# Antibody Fv variants against Autophagy-related protein 8

The target is Autophagy-related protein 8 from *Dictyostelium discoideum*.

Target sequence: MVHVSSFKNDHPLDKRREVAERIRSKYLDRIPVIVEKAPRSDAPDIDKKKYLVPADITVGKFVYEIRKHMTKVSAEKAIYLFVNNTIPPTAALISQIYERYKDEDGFLYITYSGENTFG

Starting Fv, numbered sequentially along each chain: VH: QVQLVQSGAEVKKPGASVKVSCKASGYTFIRYAMNWVRQATGQGLEWMGWIIPEFGFTGYAQKFQGRVTMTRNTSISTAYMELSSLRSEDTAVYYCARMQMSRGSKGDAYWGQGTTVTVSS VL: QSVLTQPPSVSAAPGQKVTISCSGSSSIMRKYLISWYQQLPGTAPKLLIYDNNKRPSGIPDRFSGSKSGTSATLGITGLQTGDEADYYCGTWVPYFILTLVFGGGTKLTVL

Backbone model:
């Protein structure tokens, strides 16, 4: 079963592409990122799904920032980010992840999950 | 002829919420971020956050994270700022402002007239 | 506890020159561009200077800005009684959330 981002369902491709291009040009080359919970994950919901991310931060730093938007998450609960079903290295820059994995619309789509994803 | 017109003054009790509107005219609303700045009587300017009307991207100052919600209605070129769980120190004039947020701006900046919110018990 | 520090007040006579300082950490002042805002009594702020030293259209050249080291300076020459206002420095800092930081403000009195 193919899971489609709710953001993609809400906005047609040509509009998403136009907006991504404008964001990249107007806001200090910030990377437009959509963060959604993986299907059937036991991770908490987040109150913010749409981010303009600095190009020069690491994946690890981004995880830290996303956790701030989660309700009732304990410090020891692991939260994993996935891009194209792959866990990116924590030391990789978001700009590197963007160049490799950006969608055709110019957004970077990231899913997050808790420990139940592994089994 | 850019104009930002805000909603009228509000009086609220502690614990309530307030929602201030900012109607833009004279420019393409979706192409520019809208900022919210407040100022308590005799105090300095305090930035609260921004919204980018294209898809509603937001960024909030840490102090207001969890209490502030910034939204917009693009069909009527209007931005909104809602502040919940009000307390007396939230008494202030609230401004919307169009500011450029990146290098190479042309120095165009526009402010609304301000909305006084009074929180009294 | 402002990230940007301004003197709380300055004063000068009509016709004179005054300067208003804005200081901050090296990591901010060396990297990011400073703006200045004028707030006349009872009004919304107005952009006076952007990108350290540039004036928007309609701002007279007796207002000037500069930045050196960890300090930025707003200069006003030919002071007029209508210049009596609060003046704020500000800067966009690209934290994770792109953030606008204001100085604490300086009250200019024209005596």
């Amino acid at each position: 079963m193919v899971h489609v981002s709710s953001f993609k369902n809400d906005h047609p491709l040509d509009k998403r592409r136009e907006v991504a291009e404008r964001i990249r040009s107007k806001y200090l080359d910030r990377i437009p990122v959509i963060v959604e919970k993986a299907p059937r994950s036991d991770a908490p919901d987040i109150d913010k799904k749409k981010y303009l991310v600095p190009a020069d931060i690491t994946v690890g730093k981004f995880v830290y920032e996303i956790r701030k938007h989660m309700t009732k998450v304990s410090a020891e609960k692991a939260i994993y980010l996935f891009v194209n079903n792959t866990i990116p290295p924590t030391a990789a820059l978001i700009s590197q992840i963007y160049e490799r994995y950006k969608d055709e619309d110019g957004f970077l789509y990231i899913t997050y999950s808790g420990e139940n994803t592994f089994g | 002829q850019v104009q930002l017109v805000q909603s009228g003054a509000e009086v609220k009790k502690p614990g309530a919420s307030v929602k201030v509107s900012c109607k833009a005219s004279g420019y393409t609303f979706i192409r520019y971020a809208m900022n919210w700045v407040r100022q308590a009587t005799g105090q300095g300017l305090e930035w609260m956050g921004w919204i980018i009307p294209e898809f509603g991207f937001t960024g909030y100052a840490q102090k207001f994270q969890g209490r502030v919600t910034m939204t917009r209605n693009t069909s009527i070129s209007t931005a909104y700022m809602e502040l919940s769980s009000l307390r007396s120190e939230d008494t202030a004039v609230y401004y919307c402002a169009r500011m450029q947020m990146s290098r190479g701006s042309k120095g165009d900046a526009y402010w609304g007239q301000g909305t006084t919110v009074t929180v009294s018990s | 506890q402002s990230v940007l520090t301004q003197p709380p007040s300055v004063s000068a006579a009509p016709g004179q020159k005054v300067t208003i300082s804005c200081s901050g950490s090296s990591s901010i002042m060396r990297k990011y561009l400073i703006s200045w805002y004028q707030q006349l009594p009872g009004t919304a702020p107005k952009l006076l200077i952007y990108d350290n030293n540039k004036r928007p259209s309609g701002i007279p050249d007796r207002f000037s800005g500069s930045k050196s080291g960890t300090s930025a300076t707003l200069g006003i020459t030919g002071l007029q009684t209508g210049d009596e206002a609060d003046y704020y420095c500000g800067t966009w800092v690209p934290y994770f959330i792109l953030t606008l930081v204001f100085g604490g403000g300086t009250k200019l009195t024209v005596l």

All structures and changes in binding described here are computed predictions, not measurements.

## Heavy-chain R31H, light-chain Y95G

Heavy-chain R31H with light-chain Y95G is predicted to boost binding over the start, and this variant becomes the incumbent. In CDR-H1, the arginine lies against target R22, pairing two positive charges. Histidine keeps the packing and adds a hydrogen bond, so relief of repulsion is a plausible cause. In CDR-L3, glycine retains tyrosine's backbone hydrogen bond to target R30.

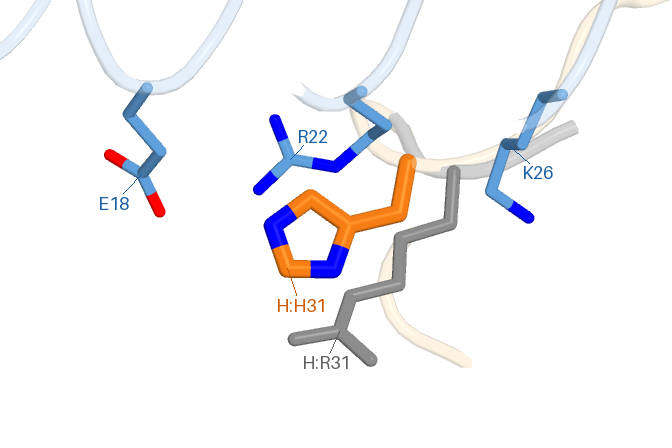
Heavy-chain R31H, with the old side chain gray, the new one orange and target E18, R22 and K26 blue. These views use one predicted model apiece and draw its polar contacts as dashes; the description keeps to bonds found in a majority of the models.

## Heavy-chain E54D, light-chain K31R

Predicted affinity holds steady with heavy-chain E54D and light-chain K31R, so the incumbent stays. The shorter CDR-H2 acid still forms salt bridges with target K15 and R22 and rests against V19. Neither lysine nor arginine in CDR-L1 makes a lasting contact.

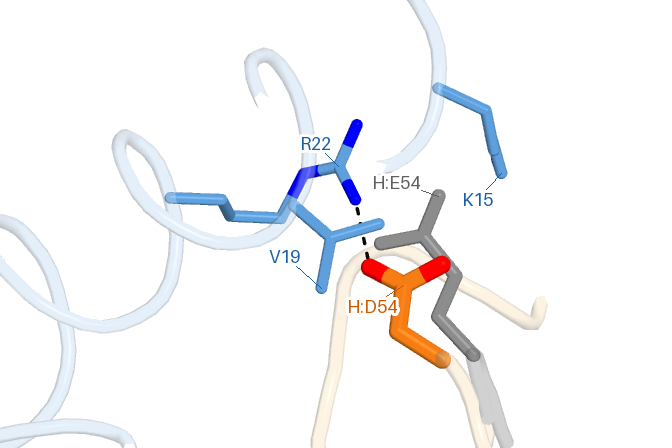
Heavy-chain E54D beside target K15, V19 and R22.

## Heavy-chain E54D/F55L

Heavy-chain E54D/F55L scores about level with the incumbent and is not kept. Aspartate preserves both salt bridges. Heavy-chain F55 fills a pocket lined by target F7, H11, K15, R16, V19 and F107. Leucine no longer reaches R16 or F107, but may supply enough hydrophobic bulk to stand in.

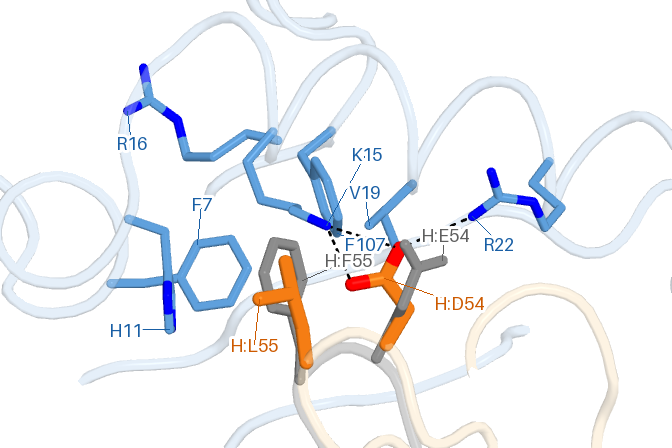
Heavy-chain E54D/F55L among target F7, H11, K15, R16, V19, R22 and F107.

## Heavy-chain G56A, light-chain K31R/P94S

With heavy-chain G56A and light-chain K31R/P94S, predicted affinity rises, and all three substitutions carry forward. Proline in CDR-L3 has no stable contact, whereas serine makes two hydrogen bonds to target R30, one involving backbone. Alanine, like glycine, only grazes target K50, light-chain R31 finds no partner, and heavy-chain A33 loses its contacts with target Y27. Serine is a plausible contributor, though it is not tested alone.

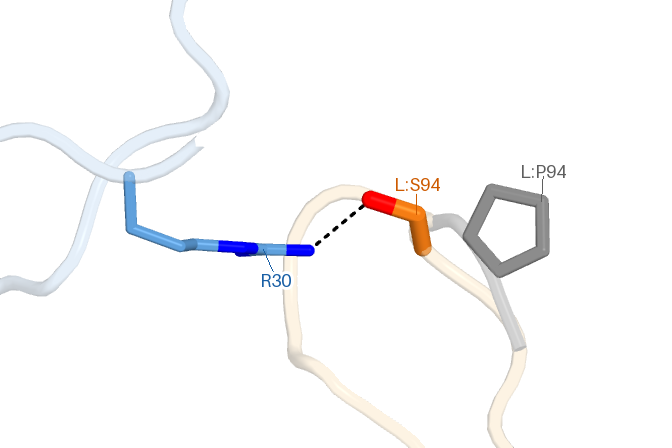
Light-chain P94S beside target R30.

## Heavy-chain E54D, light-chain G95Y

Heavy-chain E54D with light-chain G95Y leaves predicted binding essentially unchanged, and the incumbent stands. Aspartate pairs with target K15 and R22, where this incumbent's glutamate reaches only R22. Tyrosine makes the same backbone hydrogen bond to target R30 as glycine, suggesting that its ring adds little.

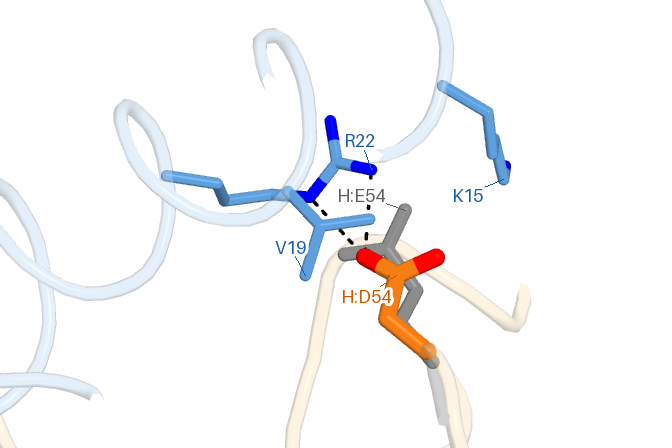
Heavy-chain E54D with target K15, V19 and R22.

## Heavy-chain A56E/F57W, light-chain F96Y

Heavy-chain A56E/F57W with light-chain F96Y is predicted to impair binding severely and is dropped. Light-chain F96 nestles among target Y51, P54, I57, F62 and E65. Tyrosine packs only against target I57 and K61, perhaps because its hydroxyl suits the largely nonpolar pocket poorly. Tryptophan trades target I23 and Y51 for P32, and glutamate has no steady partner. Either ring change could contribute.

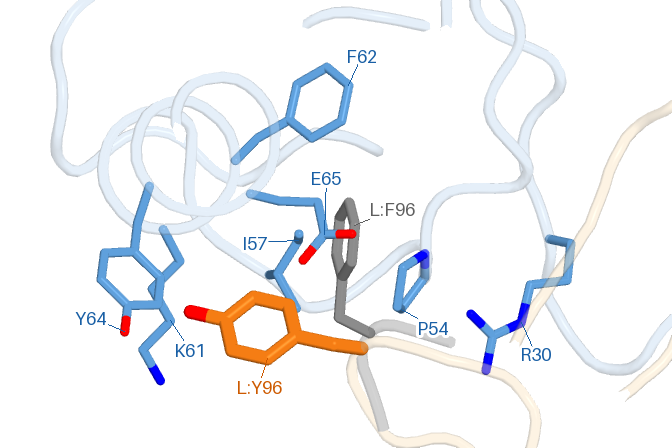
Light-chain F96Y among target R30, P54, I57, K61, F62 and E65.

## Heavy-chain F55T/M101L

Predicted affinity falls sharply for heavy-chain F55T/M101L, which is set aside. Threonine keeps the backbone hydrogen bond to target K50 but touches only F7 and V19 in the pocket. In CDR-H3, leucine meets target Y27 as methionine does, so the underfilled pocket is the likelier cause.

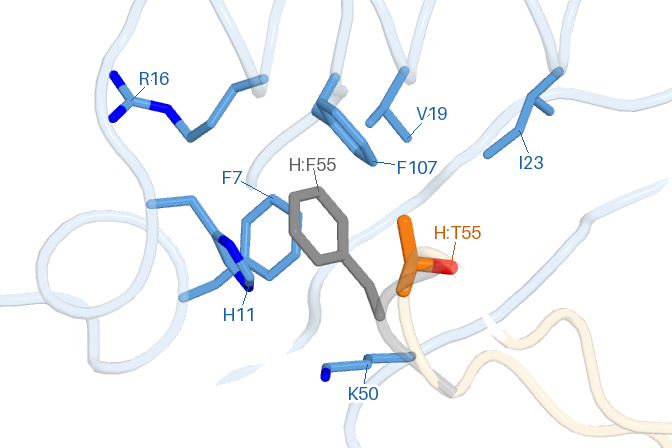
Heavy-chain F55T among target F7, H11, R16, V19, K50 and F107.

## Heavy-chain F57I/T58N, light-chain F96I

Heavy-chain F57I/T58N with light-chain F96I scores far below the incumbent. Heavy-chain F57 spans target I23, K50, Y51, L52 and F107, while isoleucine reaches only K50. Light-chain I96 gives up target Y51, P54 and F62. Asparagine adds a hydrogen bond to target K48, apparently too little to offset the lost packing.

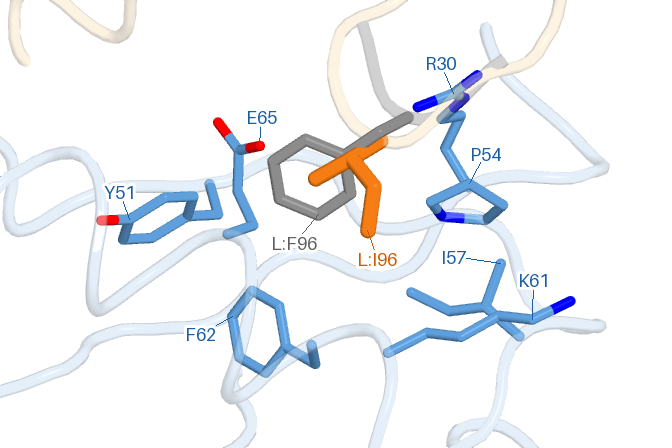
Light-chain F96I among target Y51, P54, I57, K61, F62 and E65.

## Heavy-chain A56D/F57I, light-chain F96D

By the model, heavy-chain A56D/F57I with light-chain F96D is about as likely to bind as the incumbent, which stays. Both rings' contacts vanish and the Fv shifts on the target. Heavy-chain I57 now meets target K48, light-chain D96 forms a salt bridge with target K61, and heavy-chain D56 has no stable contact. The new pose may compensate, but the contacts do not fully explain the result.

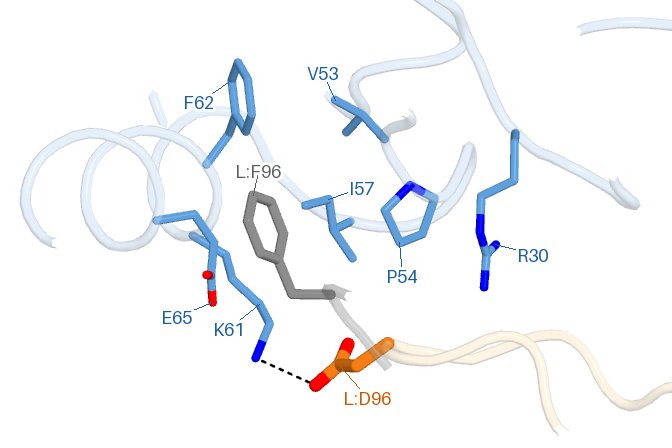
Light-chain F96D among target R30, P54, I57, K61, F62 and E65.

## Heavy-chain H31D/E54D

Heavy-chain H31D/E54D has little effect on predicted binding and is not adopted. Heavy-chain D31 replaces histidine's hydrogen bond and packing at target R22 with a salt bridge, while heavy-chain D54 keeps the existing bridge to that arginine. Target R22 seems to accept either a neutral polar partner or an acid.

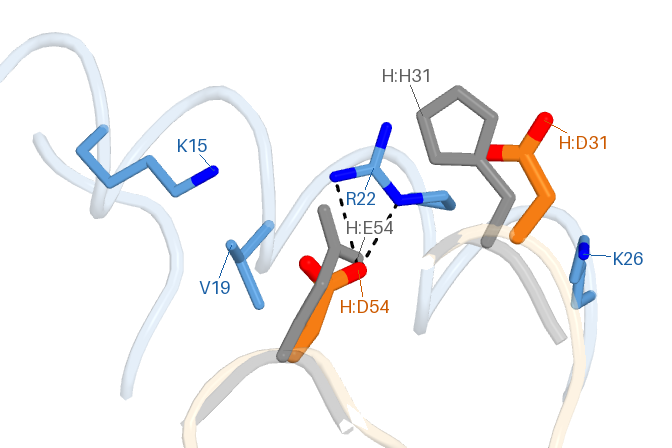
Heavy-chain H31D/E54D beside target K15, V19, R22 and K26.

## Heavy-chain H31W/A33G/E54Y

Heavy-chain H31W/A33G/E54Y is predicted to diminish binding greatly and is discarded. The new rings lie along the target helix spanning K15 to R22, but the hydrogen bond and salt bridge to target R22 disappear. Glycine, like alanine, scarcely reaches target Y27. Aromatic packing appears a poor replacement for polar pairing on this charged helix.

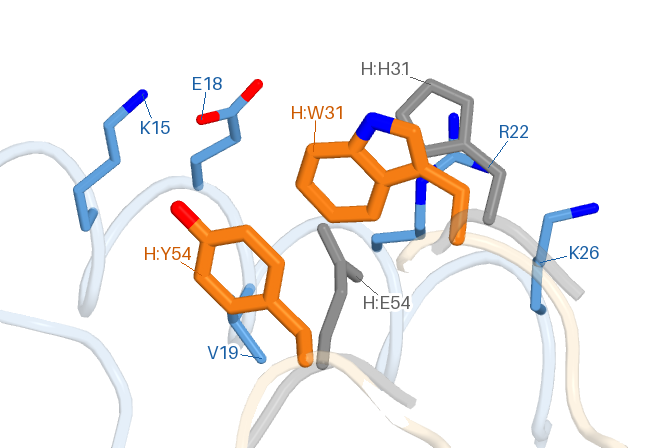
Heavy-chain H31W/E54Y beside target K15, E18, V19, R22 and K26.

## Heavy-chain I52F/F57E

The model finds heavy-chain I52F/F57E much less likely to bind, and the incumbent remains. The variant cannot be placed reliably, so its contacts are unknown. Phenylalanine might crowd the spot where isoleucine meets target Y27, and glutamate would bring charge to the largely hydrophobic site of heavy-chain F57.

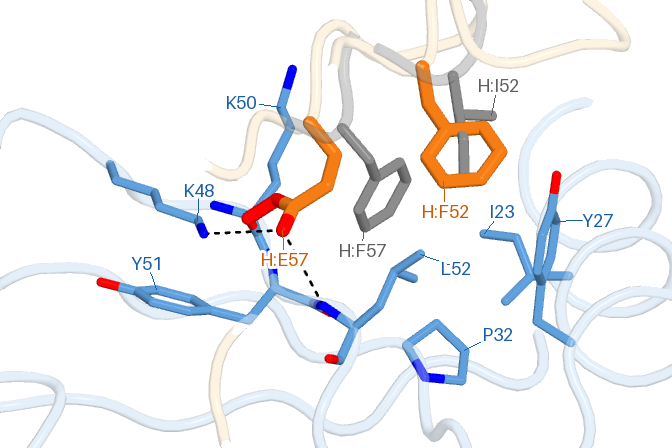
Heavy-chain I52F/F57E with target I23, Y27, K50, Y51 and L52.

## Heavy-chain W50Y/T58W

Heavy-chain W50Y/T58W scores on a par with the incumbent and is not retained. Tyrosine nearly loses the contact that heavy-chain W50 makes with target L52. The new tryptophan keeps threonine's backbone hydrogen bond to target K48 and adds packing against target K48 and H69. Gains and losses may cancel.

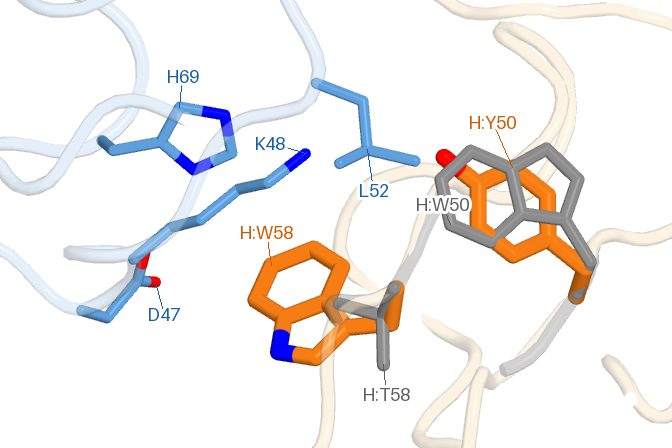
Heavy-chain W50Y/T58W near target D47, K48, L52 and H69.

## Heavy-chain I30T/E54D

Heavy-chain I30T/E54D is predicted to improve binding and becomes the incumbent. Aspartate forms salt bridges with target K15 and R22, where glutamate pairs with R22 alone. In CDR-H1, isoleucine brushes target K15 and threonine brushes R22. Earlier variants containing E54D score level, so threonine or the combination may matter, but the contacts do not show how.

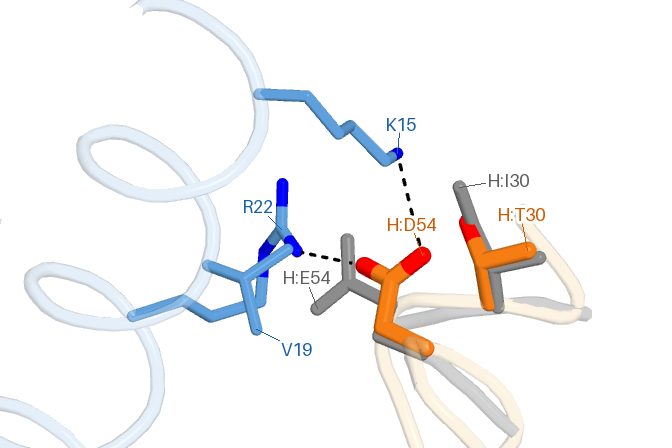
Heavy-chain I30T/E54D beside target K15, V19 and R22.

## Heavy-chain Q100E/S102P, light-chain L33P

Predicted affinity hardly moves with heavy-chain Q100E/S102P and light-chain L33P, and none is kept. In CDR-H3, proline rests on target Y27, whereas serine only skims K26. The other two positions lack steady contacts before and after. Light-chain R31 and Y32 gain polar contacts with target D29, without evident net benefit.

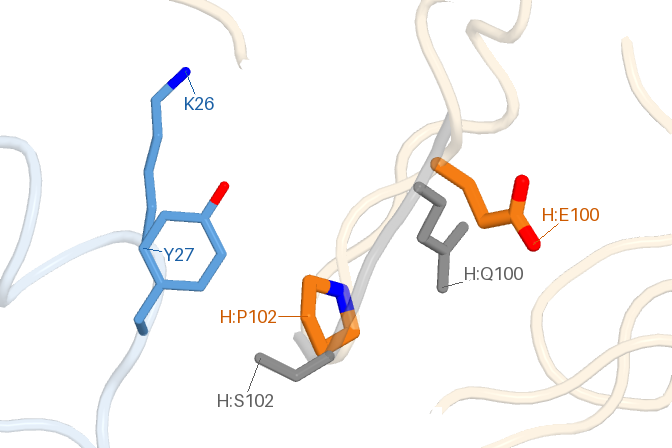
Heavy-chain Q100E/S102P with target K26 and Y27.

## Heavy-chain F55S/T58E/R103D

Heavy-chain F55S/T58E/R103D scores below the incumbent. Of the ring's six packing partners, serine retains only target F7. Glutamate adds a salt bridge to target K48, and aspartate engages target K26 and Y27, where arginine has no steady contact. These gains may partly offset an emptied pocket.

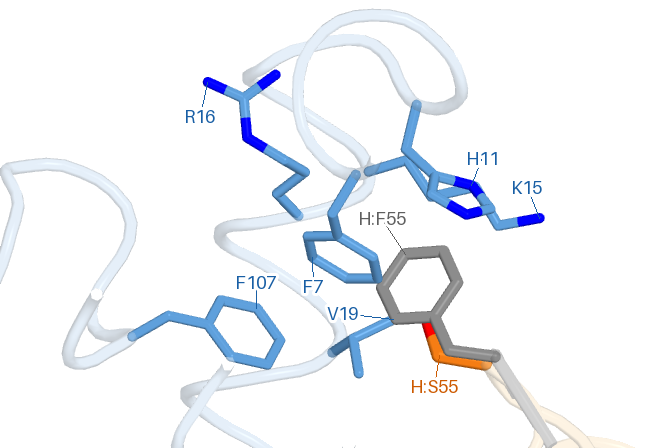
Heavy-chain F55S among target F7, H11, K15, R16, V19 and F107.

## Heavy-chain D54Y/S102E, light-chain S94F

With heavy-chain D54Y/S102E and light-chain S94F, predicted affinity falls steeply, so the incumbent holds. Tyrosine still touches target V19 but forfeits the salt bridges to K15 and R22, and phenylalanine loses serine's hydrogen bond to target R30. These losses seem to outweigh glutamate's new contacts with target K26 and Y27.

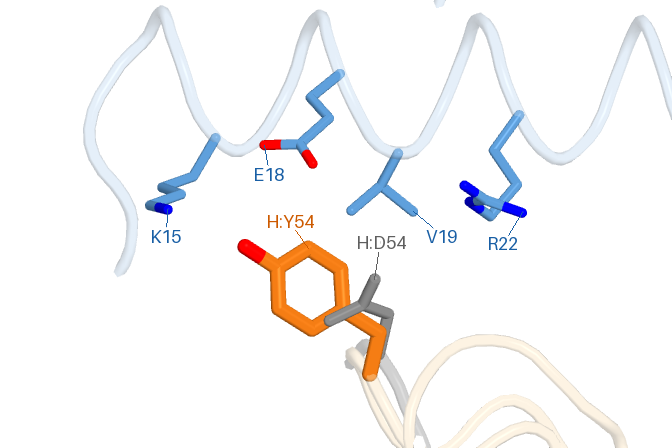
Heavy-chain D54Y beside target K15, E18, V19 and R22.

## Heavy-chain F55L, light-chain L33P

Heavy-chain F55L with light-chain L33P is predicted to diminish binding slightly and is not carried forward. Leucine keeps target F7, H11 and V19 but loses K15, R16 and F107. Light-chain position 33 again makes no steady contact. Together, the two F55L variants suggest that leucine is a near substitute for the ring.

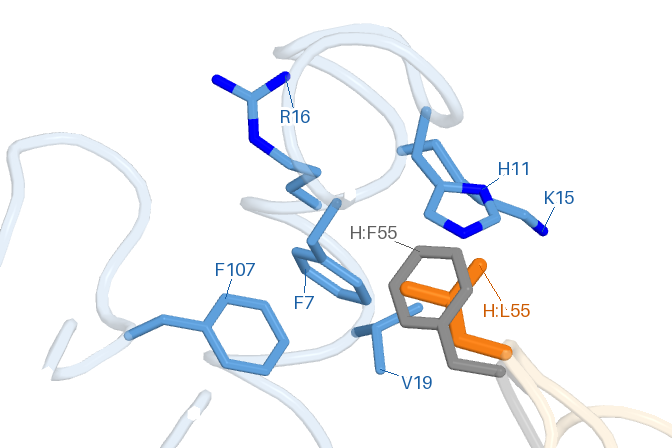
Heavy-chain F55L among target F7, H11, K15, R16, V19 and F107.

## Heavy-chain H31G, light-chain G95Y

Heavy-chain H31G with light-chain G95Y is less likely to bind, by the model, and is dropped. Glycine preserves the backbone hydrogen bond to target K26 but loses all contact with R22, and heavy-chain D54 loses its bridge to target K15. Tyrosine again keeps the backbone bond to target R30, making the missing histidine the more probable cause.

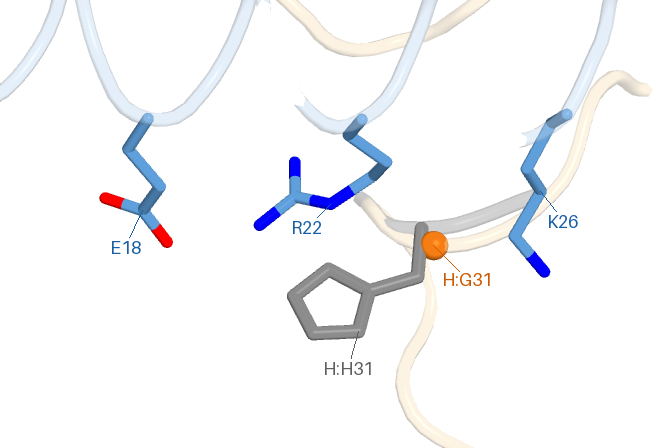
Heavy-chain H31G beside target E18, R22 and K26.

## Heavy-chain I30T/R31H/E54D/G56A, light-chain K31R/P94S/Y95G

The incumbent with these substitutions is the best design overall and scores far above the start. Its interface is confidently modelled and includes a salt bridge from light-chain R31 to target D56.

Final sequence: VH: QVQLVQSGAEVKKPGASVKVSCKASGYTFTHYAMNWVRQATGQGLEWMGWIIPDFAFTGYAQKFQGRVTMTRNTSISTAYMELSSLRSEDTAVYYCARMQMSRGSKGDAYWGQGTTVTVSS VL: QSVLTQPPSVSAAPGQKVTISCSGSSSIMRRYLISWYQQLPGTAPKLLIYDNNKRPSGIPDRFSGSKSGTSATLGITGLQTGDEADYYCGTWVSGFILTLVFGGGTKLTVL

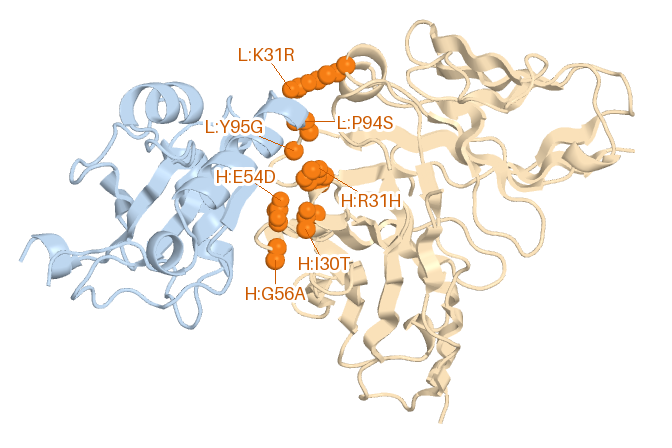
The final complex, with the target pale blue, the binder pale orange and side chains that differ from the start as orange spheres.

The predictions favor phenylalanine at three anchors: heavy-chain 55 against target F7, V19 and F107, heavy-chain 57 against target I23, Y51 and L52, and light-chain 96 against target P54, I57 and F62. Leucine comes close at heavy-chain 55, while variants with small polar residues there score lower. Variants replacing the other two rings score far lower, except for one that shifts pose and draws level.

Around these anchors, the model prefers polar partners for the target's basic residues. These are an acid at heavy-chain 54 for target K15 and R22, histidine or aspartate at heavy-chain 31 for target R22, and serine at light-chain 94 for target R30. Light-chain 95 and heavy-chain 58 keep their backbone hydrogen bonds with each side chain tried.

Because the substitutions come in groups, these preferences are inferences. They argue against underfilling the hydrophobic pockets, placing a positive charge beside target R22, and replacing the polar partners with glycine or bulky aromatic rings.